# An antibody Fv against a DUF4268 domain

The target is a DUF4268 domain-containing protein from Chloroflexota. The site spans several β-strands and their adjoining loops, mixing charged side chains with exposed tryptophans. All structures and outcomes here come from computational prediction, and none has been tested at the bench.

Target sequence: MNSTSFFRELPAATRPHLSTELRKFRSETRSWLAQLYYTDARLHYEVWNLGEHRGKMEIGLHFESRDRTTNDRYLAGFQRHMIEVKAKLGEDWEAEPWEKGWTKVYATIEREAFTEDYLERVARQLAGAMAVLQPIFEDVQMNRVASTTARTRRR

Starting Fv: VH: QVQLPESGPRLVKPSETLSLTCSVSGESVTSRKDPWTWIRQHPGKGLEWIGNILNPEHIFYSPSLKTRLTISIDTSKNQFYLRLNSATAADTAVYYCARADMVTESGGKISYDLDVWGQGTTVTVSS VL: DIVMTQSPLSLPVTPGEPASISCRSSQSFVYDDGNSYIDWYLQKPGQSPQLLIYLVSKRASGVPDRFSGSGSGTYFTLKISRVEAEDVGVYYCMQDNDAFFTFGQGTKVEIK

Here is the predicted structure of the unmutated complex.
Amino acid sequence: MNSTSFFRELPAATRPHLSTELRKFRSETRSWLAQLYYTDARLHYEVWNLGEHRGKMEIGLHFESRDRTTNDRYLAGFQRHMIEVKAKLGEDWEAEPWEKGWTKVYATIEREAFTEDYLERVARQLAGAMAVLQPIFEDVQMNRVASTTARTRRR
Amino acid sequence: QVQLPESGPRLVKPSETLSLTCSVSGESVTSRKDPWTWIRQHPGKGLEWIGNILNPEHIFYSPSLKTRLTISIDTSKNQFYLRLNSATAADTAVYYCARADMVTESGGKISYDLDVWGQGTTVTVSS
Amino acid sequence: DIVMTQSPLSLPVTPGEPASISCRSSQSFVYDDGNSYIDWYLQKPGQSPQLLIYLVSKRASGVPDRFSGSGSGTYFTLKISRVEAEDVGVYYCMQDNDAFFTFGQGTKVEIK
Repeated sequence: MNSTSFFRELPAATRPHLSTELRKFRSETRSWLAQLYYTDARLHYEVWNLGEHRGKMEIGLHFESRDRTTNDRYLAGFQRHMIEVKAKLGEDWEAEPWEKGWTKVYATIEREAFTEDYLERVARQLAGAMAVLQPIFEDVQMNRVASTTARTRRR
Repeated sequence: QVQLPESGPRLVKPSETLSLTCSVSGESVTSRKDPWTWIRQHPGKGLEWIGNILNPEHIFYSPSLKTRLTISIDTSKNQFYLRLNSATAADTAVYYCARADMVTESGGKISYDLDVWGQGTTVTVSS
Repeated sequence: DIVMTQSPLSLPVTPGEPASISCRSSQSFVYDDGNSYIDWYLQKPGQSPQLLIYLVSKRASGVPDRFSGSGSGTYFTLKISRVEAEDVGVYYCMQDNDAFFTFGQGTKVEIK
């Protein structure tokens, strides 16, 4: 299949590998990426083609809010959990700042020909990442809500 | 600070290839999801979108120019390029490069806003 | 093919007075998320264009609040509540159709 079809089909291919609650995501796709999210599309899971010159795909959870404080808060929350993330998903997973004040929790994977077999393997990896990362994301989100309802520290 | 200076020959003869370079400074052309864009403006006229490049596999061309148009990228030089074959006097314009800033909006639509522009370079096609 | 039609094409103004520019699309732009993806750009004399308004009504960083955008469907409006001398230039609406861009013809705003 071509790149457009691969990324268009990826959300649907991922859904069967998730628990019932985690299947309730929304998605947006382009010819070079797929984004999956639950409540705010700016805080989303993404698989994207890094291009033939890199020979890689990226898989991760991106914090692409226009509010840098929000992005940094999620990054700090995930940095406290990276031992668990690496143990469950692999040592190549990282939590880092990115361009535009964005932050992310991600890994790179080998880019292969866009076959049905590759689609299924990427879908399983994405579902596995969502199963590990989403509970952490929700924990960080709950702490932000609690912090907002009380007087909090200043940076 | 991102800057996008355009460069290339200011005079092109009819039937020859118009070739321009956009040199990107302040960020990498490969680390972002932002398409890199060419736009032109004919004398006394409005803006015309030419095309975008994200990477060599994802290039978007204006339908009106597609048959003559090549956009390419060189990641080692942090540059992207415009080639317009078979130039005519109708291709006389100011040529801009720009960044199409890709943003996922809260409702899920991906938008592209031309947030950084080069200073423009005038290309004249005449004998 | 999407066509963006601006009105008026030339708009002489007196400083301190309001100004209004319209943009009409040949196709509806309300997507499933309820958003329309319409930008406004200003090209001041001798300068490159600059982003003014995005998502119909949101001001870009540093844009004064005298600029406002509105509209839905096929019809969009840029308003300047009180024109200043520095607001002269050519205003362009643009439709973003999945990274395919279409500009309006431009509206030249100039002091009477």

Binder residues are marked HC (heavy chain) or LC (light chain), and unmarked residues are the target's. Numbering runs sequentially along each chain rather than following an antibody scheme. Each trial modifies the current lead, initially the starting Fv, and is judged against it.

## The heavy-chain loops

Trial 1 is HC S31H/L54F. Should the pair be adopted, the target is predicted to be held more weakly. In CDR-H1, histidine keeps the backbone hydrogen bond to W98 but gives up the serine's bond to E99. In CDR-H2, phenylalanine rests on W32 as leucine does. The extra bulk seems to buy little, though neither replacement can be singled out.

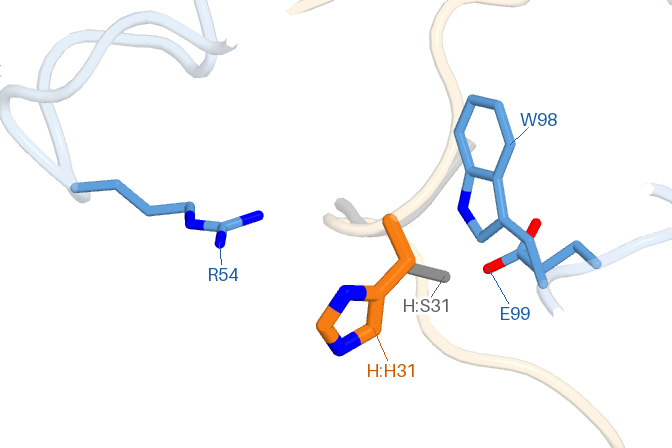
HC S31H beside target R54, W98 and E99, with the old side chain gray, the new one orange and target residues blue. Dashes in these pictures mark polar contacts in a single prediction; some don't hold up in repeat predictions, and the text doesn't count them.

Trial 2 is HC D101E. Should the binder carry it, its predicted affinity rises. Aspartate at this CDR-H3 position already forms a salt bridge with K100; glutamate keeps that bridge and also packs against the lysine. The extra methylene probably lets the charges meet more comfortably. HC K33 also gains contact with W32, although HC S31 loses its bond to E99. This variant becomes the current lead.

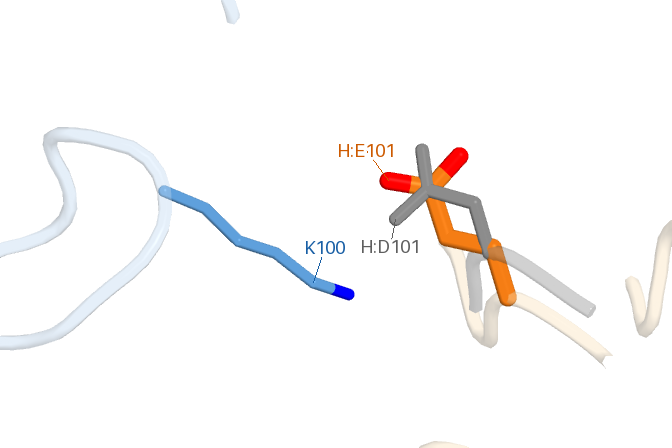
HC D101E with target K100.

In trial 3, swapping in HC R32P/E101D/I110L leaves a much weaker predicted binder, with a shifted pose. Proline touches W48 but forfeits the arginine's salt bridge to E99. HC D101 still pairs with K100, yet undoes the previous replacement. In CDR-H3, HC L110 retains only packing on R30, whereas isoleucine also reaches E28 and Q35 and hydrogen-bonds to R30 through the backbone. Any of these changes could contribute.

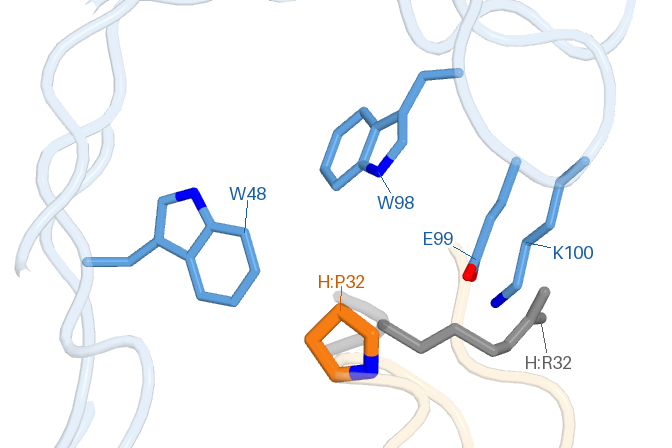
HC R32P near target W48, W98, E99 and K100.

The HC K33R/I110L variant of trial 4 is a far weaker binder than the current lead in the prediction. HC K33 occupies a pocket where E46 and E64 balance its charge and W32, W48, W98 and W102 surround it. Arginine keeps the salt bridges but loses packing on W32 and W102. HC L110 again touches only R30, and the HC E101 bridge to K100 disappears, so the damage extends beyond the pocket.

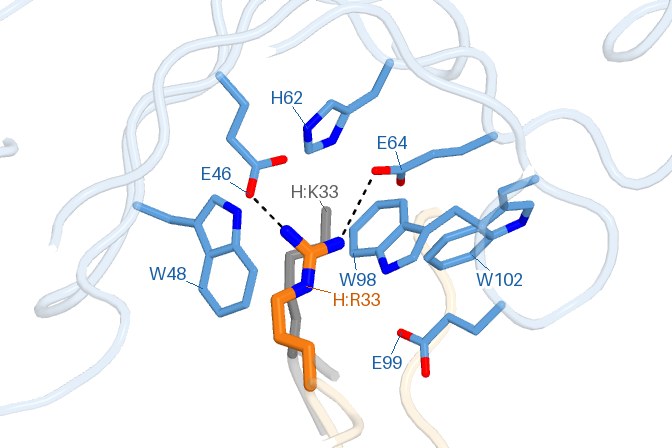
HC K33R among target E46, E64, W48 and W98.

Trial 5 tries HC K33R/T104F, and modelled binding moves sharply downward. In the current lead, HC T104 of CDR-H3 hydrogen-bonds to Q35 and packs against Q35 and A41. Phenylalanine is much larger and lacks the hydroxyl. The variant has no reliable pose, however, so crowding is only a guess.

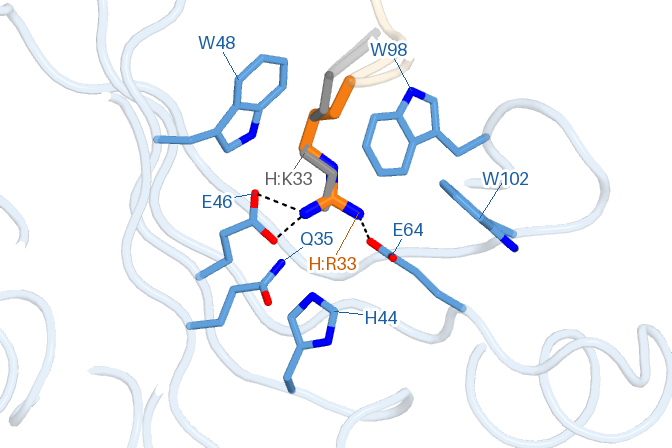
HC K33R with target Q35, E46, E64 and W98.

## The R30 edge and the acidic pocket

With LC Y31L/Y37I/A99G in trial 6, the binder is expected to hold the target about as firmly. In CDR-L1, LC L31 packs against R30 where tyrosine has no stable partner, while LC I37 gives up a hydrogen bond to E28 and only grazes R30. In CDR-L3, glycine drops the alanine's faint contact with R30, and LC D96 loses its bridge to that arginine. Gains and losses may cancel, and the current lead stays.

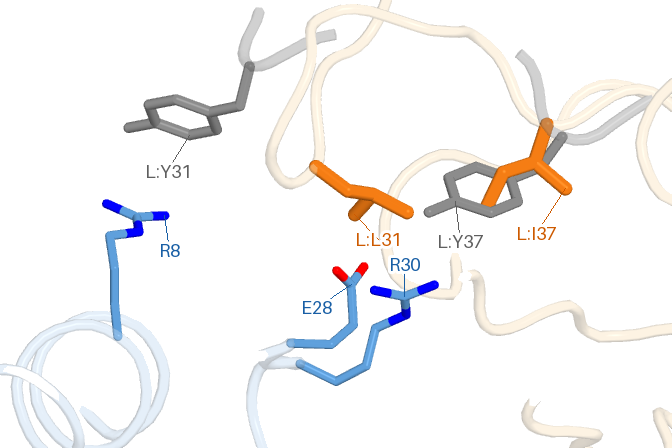
LC Y37I and LC Y31L near target R8, E28 and R30.

Trial 7 is HC R32Q/I110P/S111T. Should these be adopted, the predicted hold is far weaker, and no dependable pose emerges. Glutamine removes the charge that pairs with E99, and threonine replaces a serine that merely brushes R30. Proline restricts the CDR-H3 backbone where isoleucine hydrogen-bonds to R30, a plausible but unproven source of trouble.

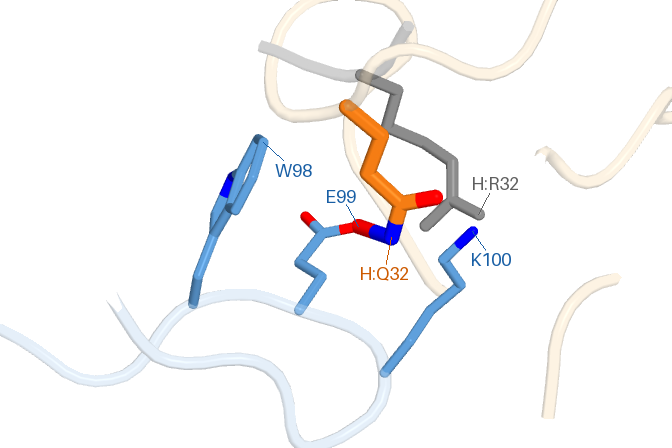
HC R32Q beside target W98, E99 and K100.

Should the binder carry HC K33L/F60Y, as in trial 8, its computed affinity falls steeply. HC F60 only skims S31 and W32, whereas HC K33 bridges to E46 and E64. Leucine would leave those acids without their positive partner, making it the likelier culprit, although the variant's pose is too uncertain to confirm this.

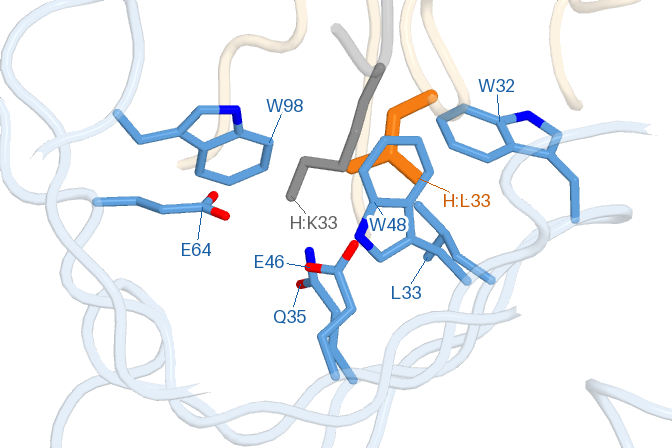
HC K33L laid onto the current lead's pose, among target W32, E46, W48, E64 and W98.

In trial 9, swapping in HC K33R/T104Y with LC Y31R gives a much weaker predicted binder. HC R33 keeps the pocket's salt bridges but again loses W32 and W102. HC Y104 leaves Q35 and A41 to pack on R42 and H44 and hydrogen-bond to R42 and E64. Meanwhile HC M102 loses its packing, HC E105 loses its bridge to R66, and LC R31 sits near the like-charged R30. The ring may be displacing CDR-H3.

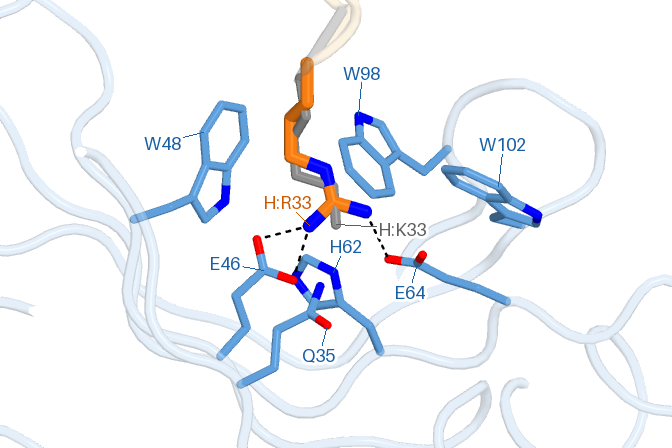
HC K33R amid target E46, W48, E64 and W98.

Trial 10's variant, HC T30F/M102Y with LC A99F, is predicted to be a weaker binder than the current lead. HC F30 loses the threonine's marginal contact with H53 and E99, while LC F99 finds W32. HC Y102 trades methionine's packing on W32 and L33 for W102 and hydrogen bonds to Q35 and E64. Nearby, HC T104 loses its bond to Q35 and HC Y112 its bond to W32, suggesting that the new contacts come at their neighbours' expense.

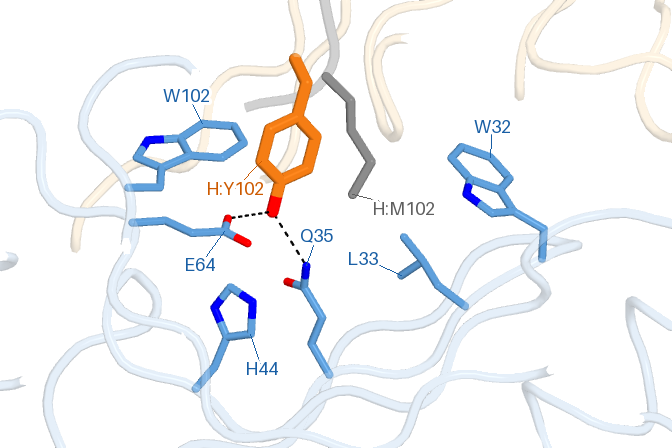
HC M102Y with target W32, L33, Q35, E64 and W102.

## Between the pocket and the R42 loop

Trial 11 combines HC K33R/P35L/T104L, and modelled binding moves sharply upward. This time HC R33 bridges to E46 and E64, packs on W98 and W102, and adds a hydrogen bond to H62. HC L104 leaves Q35 and A41 to pack on R42 and E64, with a backbone hydrogen bond to R42. Neither proline nor leucine at HC 35 contacts the target steadily, so any effect is presumably on the shape of CDR-H1. Given the earlier HC K33R results, the arginine appears to depend on its companions. The whole set enters the current lead.

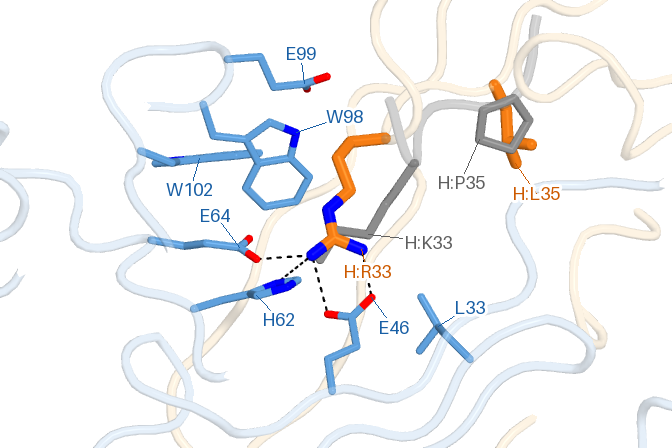
HC K33R and HC P35L near target E46, H62, E64, W98 and W102.

With HC P56S/L104F/I110L in trial 12, the binder is predicted to hold the target less firmly. The CDR-H2 serine brushes H53 where proline has no steady contact, and HC L110 reproduces the isoleucine's contacts. HC F104 stays on R42 but exchanges E64 for H44. HC R33 loses W98 and HC E101 loses its bridge to K100, which may explain the decline.

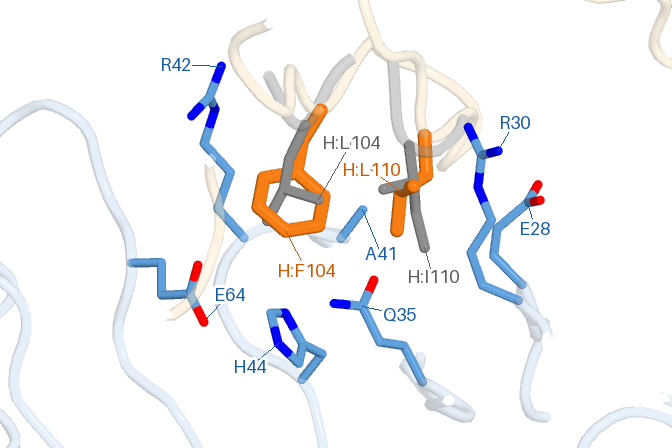
HC L104F and HC I110L with target E28, R30, R42, H44 and E64.

Trial 13 isolates HC L104F. Should it be adopted, the target is expected to be held far more weakly. Phenylalanine keeps the leucine's contacts with R42 and E64 and adds H44, so the contacts alone do not explain the drop. A rigid, flat ring may fit this space less well than a branched aliphatic side chain.

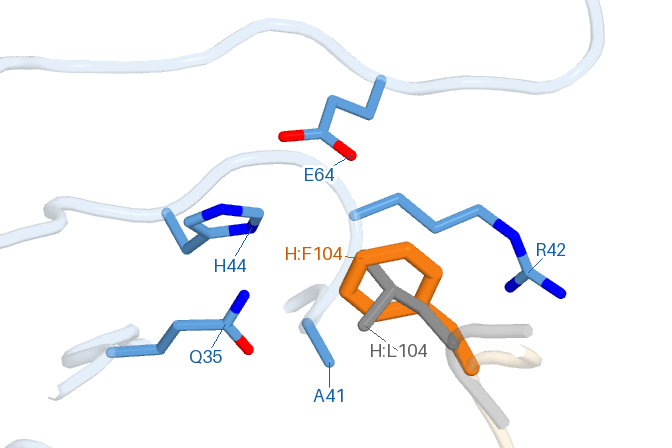
HC L104F beside target R42, H44 and E64.

Should the binder carry HC L104F/I110L, as in trial 14, predicted affinity again falls steeply. The ring now lies against Q35, A41 and H44, abandoning R42 and E64. HC L110 keeps E28 and Q35 but loses the backbone bond to R30, and HC R33 loses W98. The milder loss in trial 12 hints that HC P56S cushions this pair.

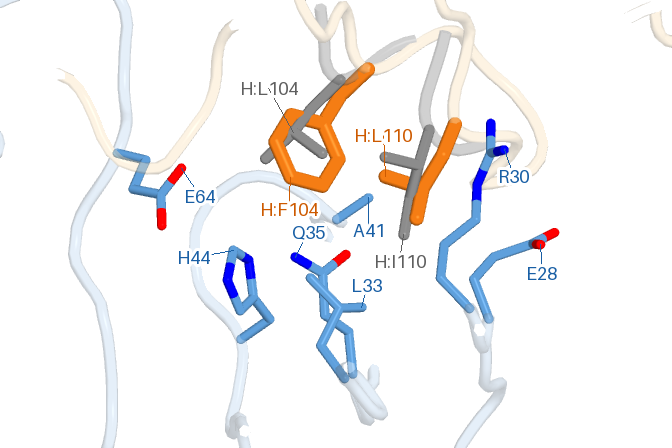
HC L104F and HC I110L near target E28, R30, Q35, A41 and H44.

In trial 15, swapping in HC S31L/L104F/I110L leaves a far weaker binder in the model. HC L31 only grazes E99, to which serine hydrogen-bonds, and HC L110 keeps its bond to R30 but loses E28 and Q35. HC F104 retains the leucine's contacts and spreads onto Q35, A41 and H44, yet this broader footprint brings no rescue.

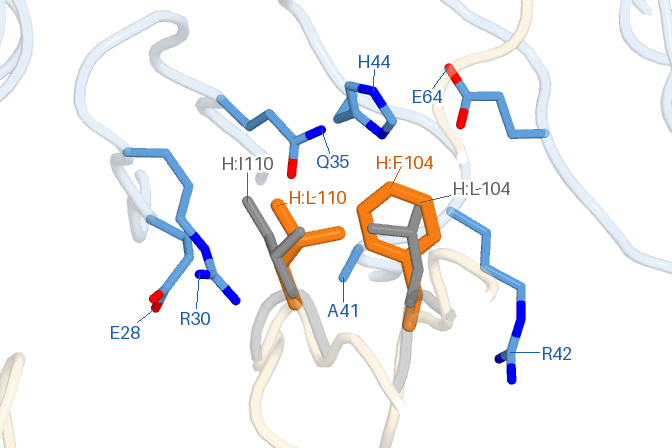
HC L104F and HC I110L among target E28, R30, Q35, A41, R42 and H44.

## The rim of the site

Trial 16's variant, HC R32A with LC Y31R, is a stronger predicted binder than the current lead. By now HC R32 has no salt bridge to E99 and lies against the like-charged R54. Alanine removes that apparent repulsion while keeping W48 packing and the backbone bond to E99. LC R31 trades the tyrosine's packing on R8 for a salt bridge to E28, though it remains near R30. Either replacement could drive the gain, and both are carried forward.

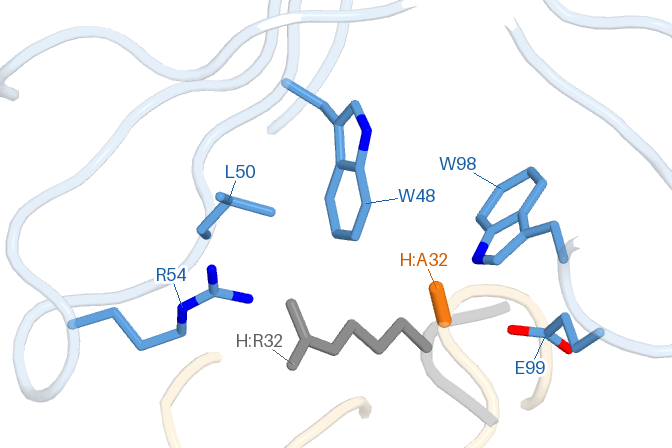
HC R32A beside target W48, R54 and E99.

Trial 17 tries HC P56S/H58I, and modelled binding moves neither up nor down appreciably. Serine lightly touches the stretch from N49 to E52, where proline has no steady contact. Isoleucine keeps the histidine's packing on N49 but loses W32 and the hydrogen bond to the N49 backbone. HC I110 regains contacts with R30 and Q35, perhaps offsetting these and other losses. The current lead stays.

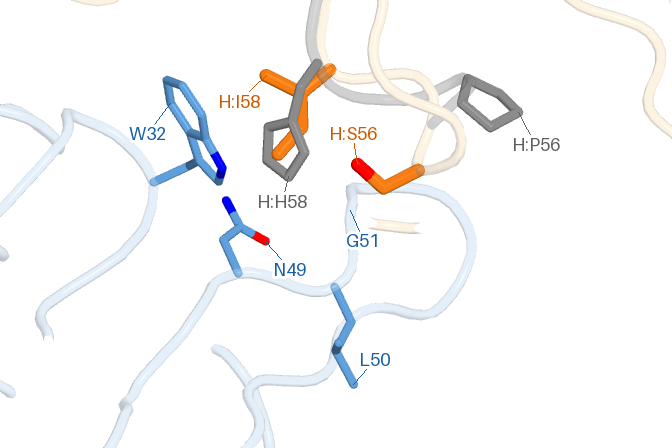
HC H58I and HC P56S near target W32, N49, L50 and G51.

## The interface as a whole

The best design is that of trial 16, carrying HC R32A/K33R/P35L/D101E/T104L and LC Y31R. It has a confidently modelled interface and is predicted to bind far better than the starting Fv.

Final Fv: VH: QVQLPESGPRLVKPSETLSLTCSVSGESVTSARDLWTWIRQHPGKGLEWIGNILNPEHIFYSPSLKTRLTISIDTSKNQFYLRLNSATAADTAVYYCARAEMVLESGGKISYDLDVWGQGTTVTVSS VL: DIVMTQSPLSLPVTPGEPASISCRSSQSFVRDDGNSYIDWYLQKPGQSPQLLIYLVSKRASGVPDRFSGSGSGTYFTLKISRVEAEDVGVYYCMQDNDAFFTFGQGTKVEIK

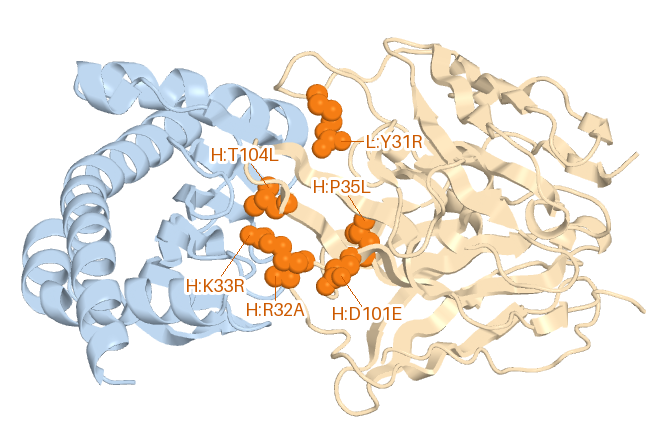
The final complex, with the target pale blue, the binder pale orange and side chains that differ from the start as orange spheres.

The predictions favor a long, positive side chain at HC 33, meeting E46 and E64 among the tryptophans; arginine succeeds there only alongside HC L35 and HC L104. They favor acids around K100, at HC 27, 34 and 101, with glutamate preferred at HC 101. The best design also keeps HC S31 bonded to E99, nonpolar and aromatic packing on W32 from HC L54, F60 and Y112, and CDR-H3 backbone bonds to Y37, A41 and R42. At the rim, it pairs a small HC 32 with a positive LC 31 facing E28, while LC D96 bridges to R30.

The clearest thing to avoid is an aromatic ring at HC 104, where leucine is favored. Removing the charge at HC 33 and replacing HC I110 also look risky, although both are tested only alongside other replacements.